Scientist: The target is a DUF4280 domain-containing protein from Planctomycetota, possibly just one domain of it, with this sequence: MAGNAVNSGTSTIKCSYGSAPVPFLNVENPSYMVGETPGGTIGNAIPFTNIPTFGQCMCMDNPENAAFDETGVYAPCVPVTESWIPDEPNITFQGLPVLDKATKCMCDWGGEISVETASEIGDFVS

The starting minibinder is: PPPPLTPAEEARAERLVERYMRELEARGVSAEARARTRRDIEELLRLLQAGFLDRLERIMARHFGQ

Colleague: All structures and binding outcomes here are computed, and none has been checked by experiment.

Scientist: The first step is L48R+H63L. What do those binder residues touch?

Colleague: Leu48, in helix 2, rests against the target's Glu64, Phe68 and Pro76. His63, in helix 3, meets the target's Ala45 and Pro47 and hydrogen-bonds to the Thr81 backbone. Predicted affinity decreases, so the starting design stays. Arg48 finds no stable partner, while Leu63 lies against Ile46 and Pro47 without the hydrogen bond. Losing either the hydrophobic contact or that bond could be responsible.

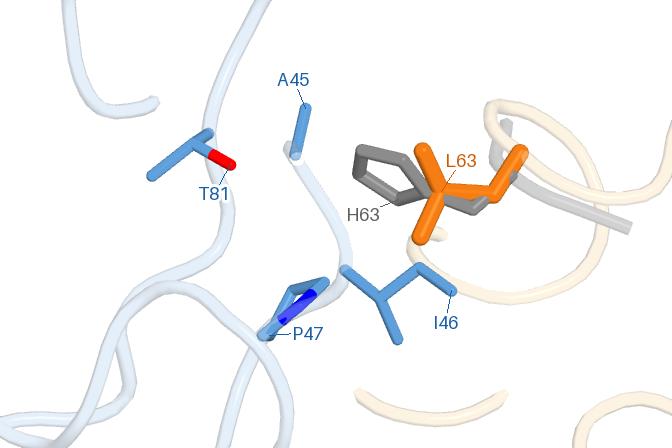
H63L beside target Ala45, Ile46, Pro47 and Thr81, with the old side chain gray, the new one orange and the target blue. Here and below, any dashes link polar atoms that lie close in one sampled model; the description keeps to bonds found in a majority of the models.

Scientist: What about L44M, in helix 2?

Colleague: Leu44 sits on the target's Phe48, Pro76 and Val78. The change is predicted to improve binding, and this becomes the working design. Met44 keeps Phe48 and Pro76 but lets go of Val78. A flexible, unbranched side chain may fit this hydrophobic patch more comfortably, though the contacts alone don't explain the gain.

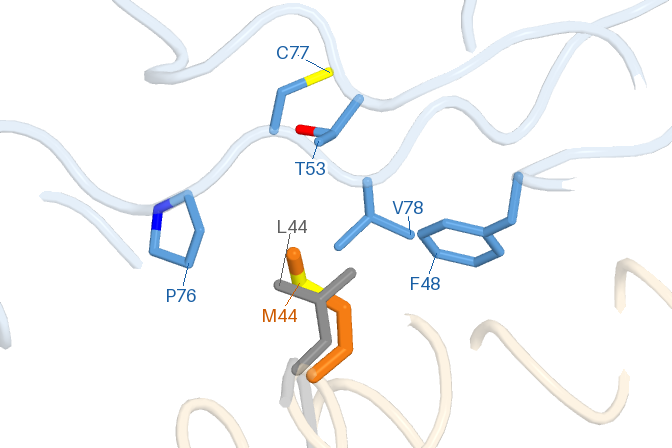
L44M with target Phe48, Thr53, Pro76, Cys77 and Val78.

Scientist: How does L24F+A33P fare?

Colleague: Leu24, in helix 1, contacts the target's Ile46 and Thr49, and Ala33, in helix 2, touches its Val27. The pair brings a large predicted loss and is dropped. Both new residues keep those partners, but the binder's Tyr20 loses Ile46. The phenyl ring may crowd its neighbor, or proline may strain the helix.

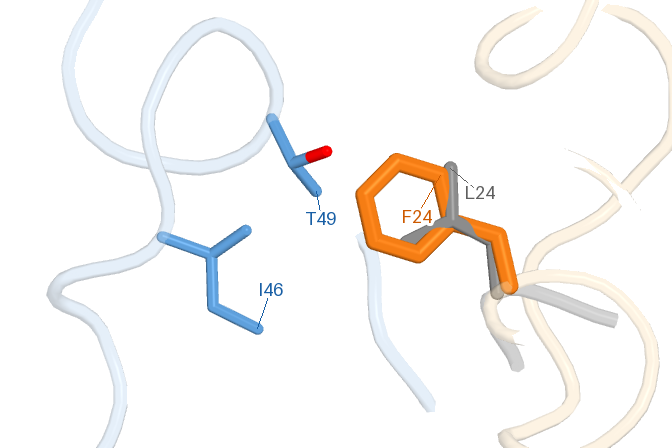
L24F next to target Ile46 and Thr49.

Scientist: And L48E+H63L?

Colleague: In the working design, Leu48 still covers the target's Glu64, Phe68 and Pro76, and His63 its Ala45 and Pro47. Predicted affinity decreases sharply, so neither change stays. Leu63 again meets Ile46 and Pro47, Glu48 makes no lasting contact, and the binder's Arg58 disengages from Val80 and Asp108. A negative charge near Glu64 might explain why this costs more than the arginine version, although the backgrounds also differ at position 44.

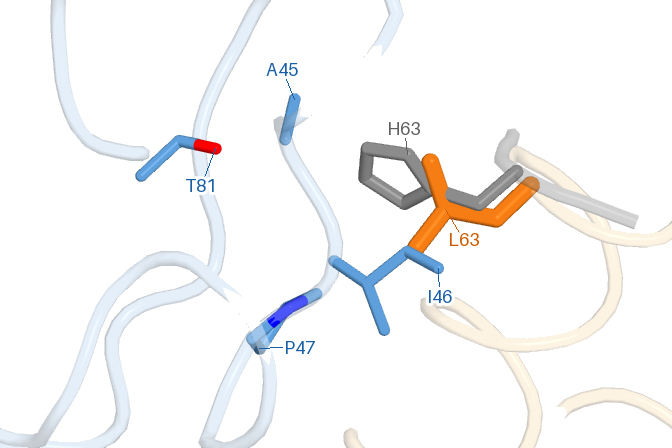
H63L among target Ala45, Ile46, Pro47 and Thr81.

Scientist: What happens with G51N, in helix 3?

Colleague: Gly51 only grazes the target's Glu64. The change is predicted to be tolerated, with no clear difference, and the working design keeps glycine. Asn51 is just as loosely in touch with Glu64, so it seems to add little here.

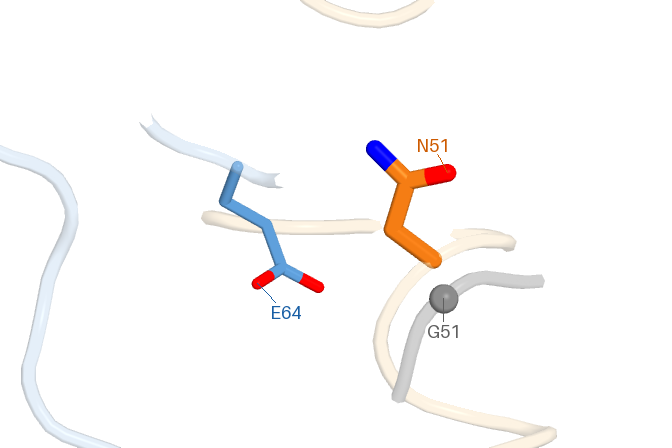
G51N near target Glu64.

Scientist: Next is R27Y+L47M.

Colleague: Arg27, in helix 1, lies against the target's Glu28 and shares a backbone hydrogen bond with its Asn29. Leu47, in helix 2, touches the target's Pro76. This variant is a poorer predicted binder and is set aside. Tyr27 contacts Glu28 and Ile46 but lacks the hydrogen bond, while Met47 stays on Pro76. Giving up that bond and a positive charge beside Glu28 may matter, but methionine could contribute too.

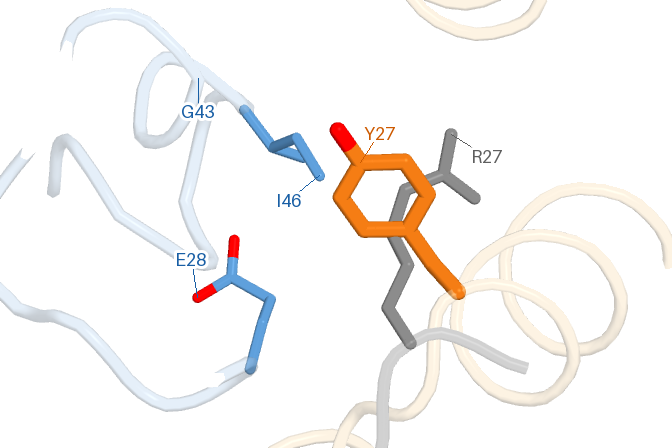
R27Y with target Glu28, Gly43 and Ile46.

Scientist: What does I41S+G51N do?

Colleague: Ile41, in helix 2, leans on the target's Phe48, and Gly51 skims its Glu64. Together the changes give a predicted gain, and both enter the working design. Ser41 hardly reaches Phe48, but Asn51 now settles against Glu64. Elsewhere, the binder's Thr37 picks up Phe48, Met44 reaches Val78 and Pro2 meets Ala67.

Scientist: Why would a smaller side chain suit that spot?

Colleague: It may let the helix sit differently around Phe48. Since G51N alone was neutral, the predicted benefit probably comes from serine or from the combination.

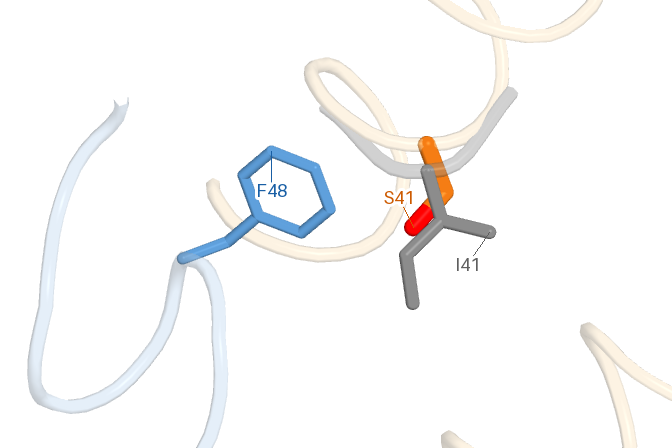
I41S beside target Phe48.

Scientist: How about Y20V+R58A?

Colleague: Tyr20, in helix 1, contacts the target's Ile46 and hydrogen-bonds to the Pro47 backbone. Arg58, in helix 3, touches the target's Val80 and forms a salt bridge with Asp108. The changes are predicted to impair binding severely and are discarded. Neither Val20 nor Ala58 holds on to the target. Both are presumably too short, and neither side chain can replace the polar interactions, but their shares of the loss can't be separated.

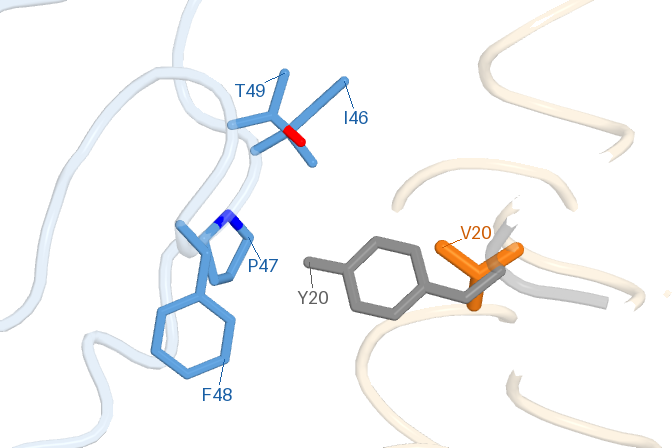
Y20V with target Ile46, Pro47, Phe48 and Thr49.

Scientist: Then comes A33F+I59K.

Colleague: Ala33 touches the target's Val27, and Ile59, in helix 3, rests on its Pro47 and Val80. The predicted loss is large, and the working design stands. The variant has no reliably modelled binding position, so its contacts are unknown. Lysine may put a charge into a hydrophobic spot, or phenylalanine may not fit where alanine did.

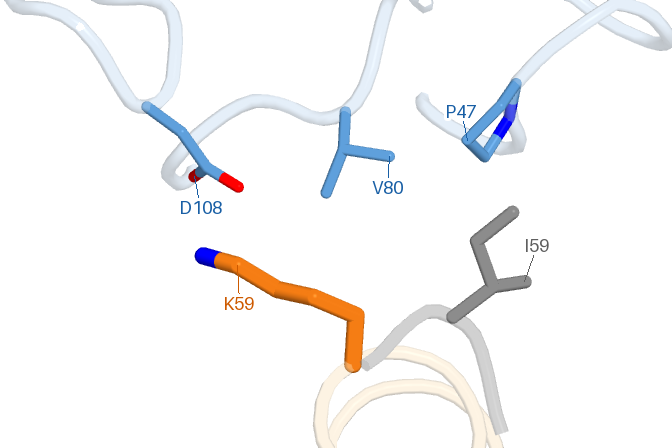
I59K laid onto the earlier design's pose, with target Pro47, Val80 and Asp108.

Scientist: What follows from P2L+L47F?

Colleague: Pro2, in the binder's opening loop, meets the target's Ala67, and Leu47 its Pro76. Predicted affinity decreases, and the pair is left behind. Leu2 and Phe47 keep the same partners, so the contacts offer no explanation. A floppier terminus or an awkward fit for the ring are both possible.

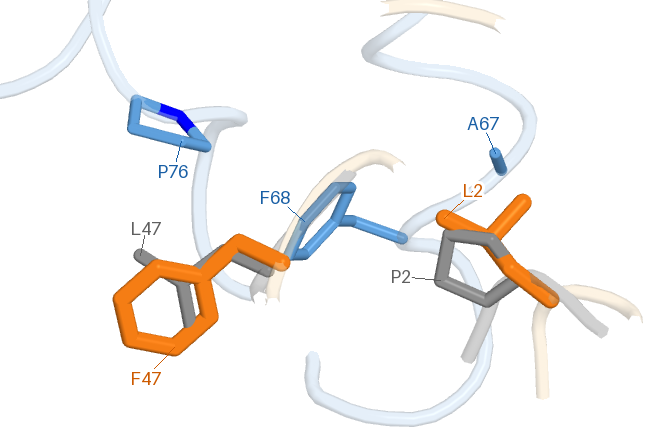
P2L and L47F with target Ala67, Phe68 and Pro76.

Scientist: And L48Y by itself?

Colleague: It replaces the leucine lying on the target's Glu64, Phe68 and Pro76. The change is predicted to be damaging, so leucine stays. Tyr48 keeps Glu64 and Pro76, reaches Val78 and Trp109, and hydrogen-bonds to Asn62 and the Pro76 backbone. Yet it leaves Phe68, and the binder loses both Pro2's contact with Ala67 and Arg55's bond to the Val78 backbone. The new contacts apparently don't make up for that. Arginine and glutamate also abandoned Phe68, which suggests that leucine's fit there matters.

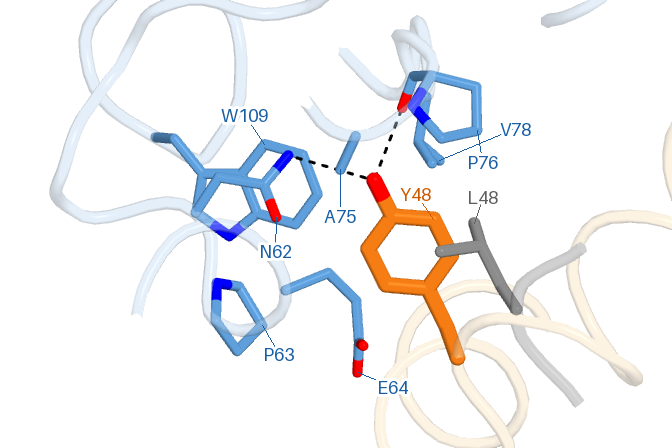
L48Y among target Asn62, Pro63, Glu64, Ala75, Pro76, Val78 and Trp109.

Scientist: What about R62Y, in helix 3?

Colleague: Arg62 touches the target's Thr81, hydrogen-bonds to its backbone and forms a salt bridge with Asp108. Predicted affinity is essentially unchanged, and arginine is retained. Tyr62 spreads over Val80, Thr81 and Glu82 and hydrogen-bonds to Asp108, while the binder's His63 takes up a bond to the Thr81 backbone. These interactions plausibly offset the lost salt bridge.

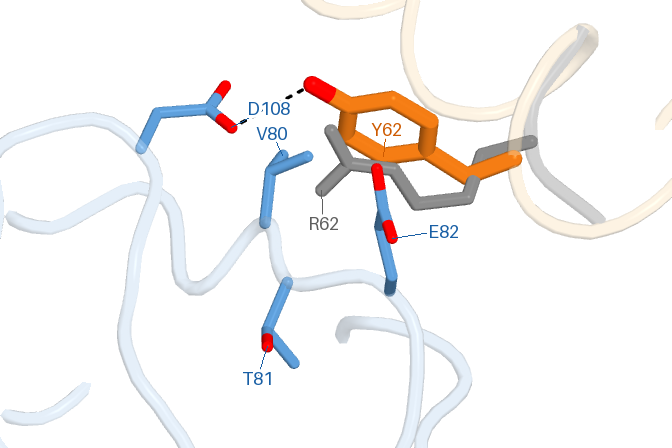
R62Y with target Val80, Thr81, Glu82 and Asp108.

Scientist: How does L24M+L47F come out?

Colleague: Leu24 contacts the target's Ile46 and Thr49, and Leu47 its Pro76. The result is a much poorer predicted binder, which isn't kept. Met24 holds only Thr49, Phe47 merely brushes Pro76, and the binder's Thr37 slips off Phe48. Loosening two separate hydrophobic contacts at once may account for the size of the drop.

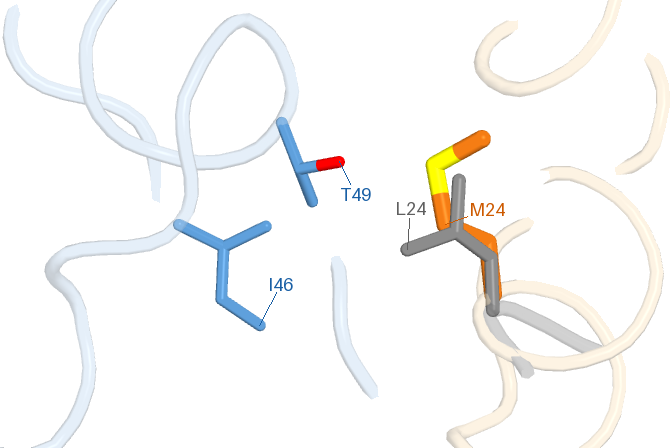
L24M beside target Ile46 and Thr49.

Scientist: The next step is D40L+R55V.

Colleague: Asp40, in helix 2, lies against the target's Phe48. Arg55, in helix 3, forms salt bridges with the target's Glu64 and Asp108, hydrogen-bonds to the Val78 backbone, and runs along Val78, Val80 and Trp109. Predicted affinity decreases steeply, and both changes are rejected. Leu40 keeps Phe48, though the binder's Met44 loses it, and Val55 retains only Val80. Arginine's long stem and charged tip suit this mixed hydrophobic and acidic surface, so its removal is the likelier cause, although it isn't isolated.

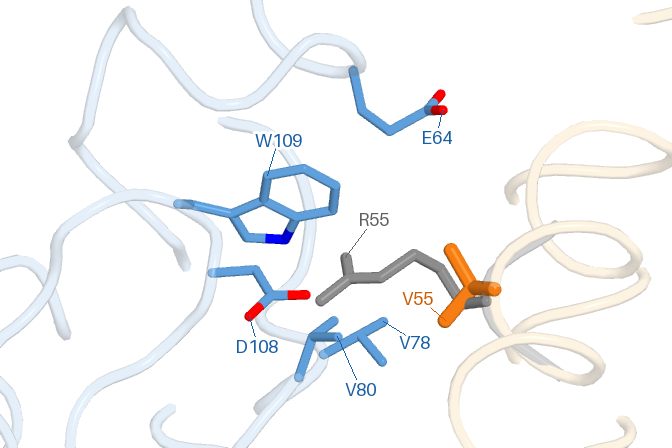
R55V with target Glu64, Val78, Val80, Asp108 and Trp109.

Scientist: What happens with P1A+L24M?

Colleague: Pro1, at the binder's tip, scarcely reaches the target's Ala67, while Leu24 sits on its Ile46 and Thr49. There is a predicted loss, so the working design remains. Ala1 is equally marginal and Met24 keeps both partners, leaving no obvious cause in the contacts. Every variant replacing Leu24 has fared worse, which hints that its shape matters, but each carried another change.

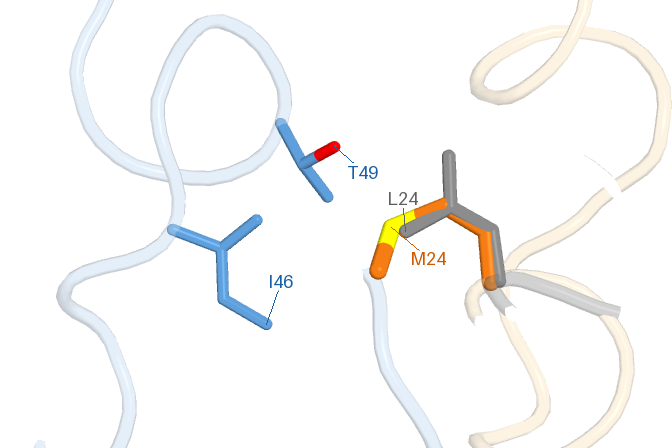
L24M against target Ile46 and Thr49.

Scientist: And E10R+R36H?

Colleague: Glu10, in helix 1, has no consistent contact with the target, and Arg36, in helix 2, only brushes the target's Leu25 and Val27. The pair is predicted to be advantageous and joins the working design. Neither Arg10 nor His36 engages the target steadily, and the binder's Val29 loses Thr49, so the contacts don't explain the gain. An effect on the binder's own helices or charge distribution is conceivable.

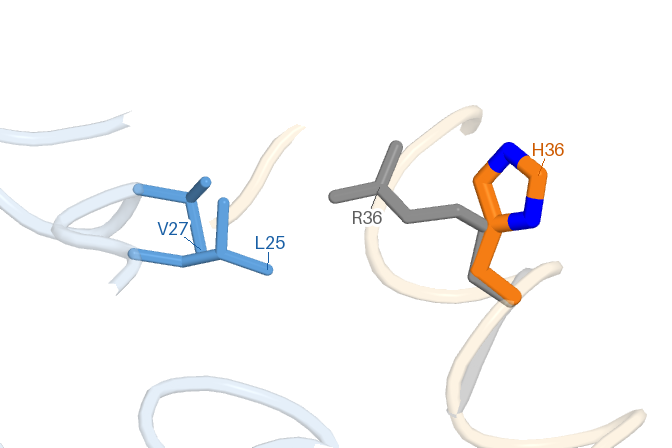
R36H near target Leu25 and Val27.

Scientist: Which design is best overall?

Colleague: The one carrying E10R+R36H+I41S+L44M+G51N. It is a far better predicted binder than the start, with a confidently modelled interface. Its sequence is: PPPPLTPAERARAERLVERYMRELEARGVSAEARAHTRRDSEEMLRLLQANFLDRLERIMARHFGQ

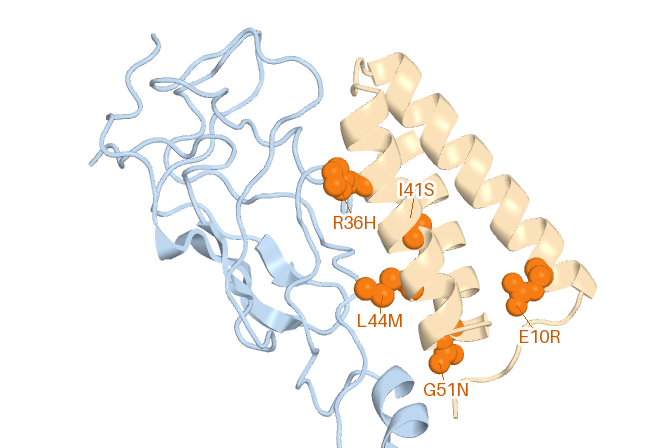
The whole final complex, with the target pale blue, the binder pale orange and the side chains that differ from the start as orange spheres.

Scientist: So what does this target want from a binder?

Colleague: The predictions favor well-fitted hydrophobic side chains over its loops. The binder's Met44 and Phe52 cover the target's Phe48 and Val78, Leu47 and Leu48 meet Pro76, and Leu48 also reaches Phe68. Tyr20 and Leu24 hold Ile46, with tyrosine adding a backbone hydrogen bond, while Ile59 and His63 lie over Pro47. Beside Phe48, a small serine works at position 41, at least with Asn51 present.

The target's acidic Glu64 and Asp108 are best met by long, positive side chains, as in Arg55 and Arg58. Position 62 accepts either arginine or tyrosine, both able to bond to Asp108.

The predictions argue against tyrosine at 48. Less certainly, because the changes came in pairs, they discourage charges at 48 or 59, short side chains at 20, 55 or 58, proline or a bulky ring at 33, and replacing the leucines at 24 and 47. They favor preserving fit over simply adding contacts.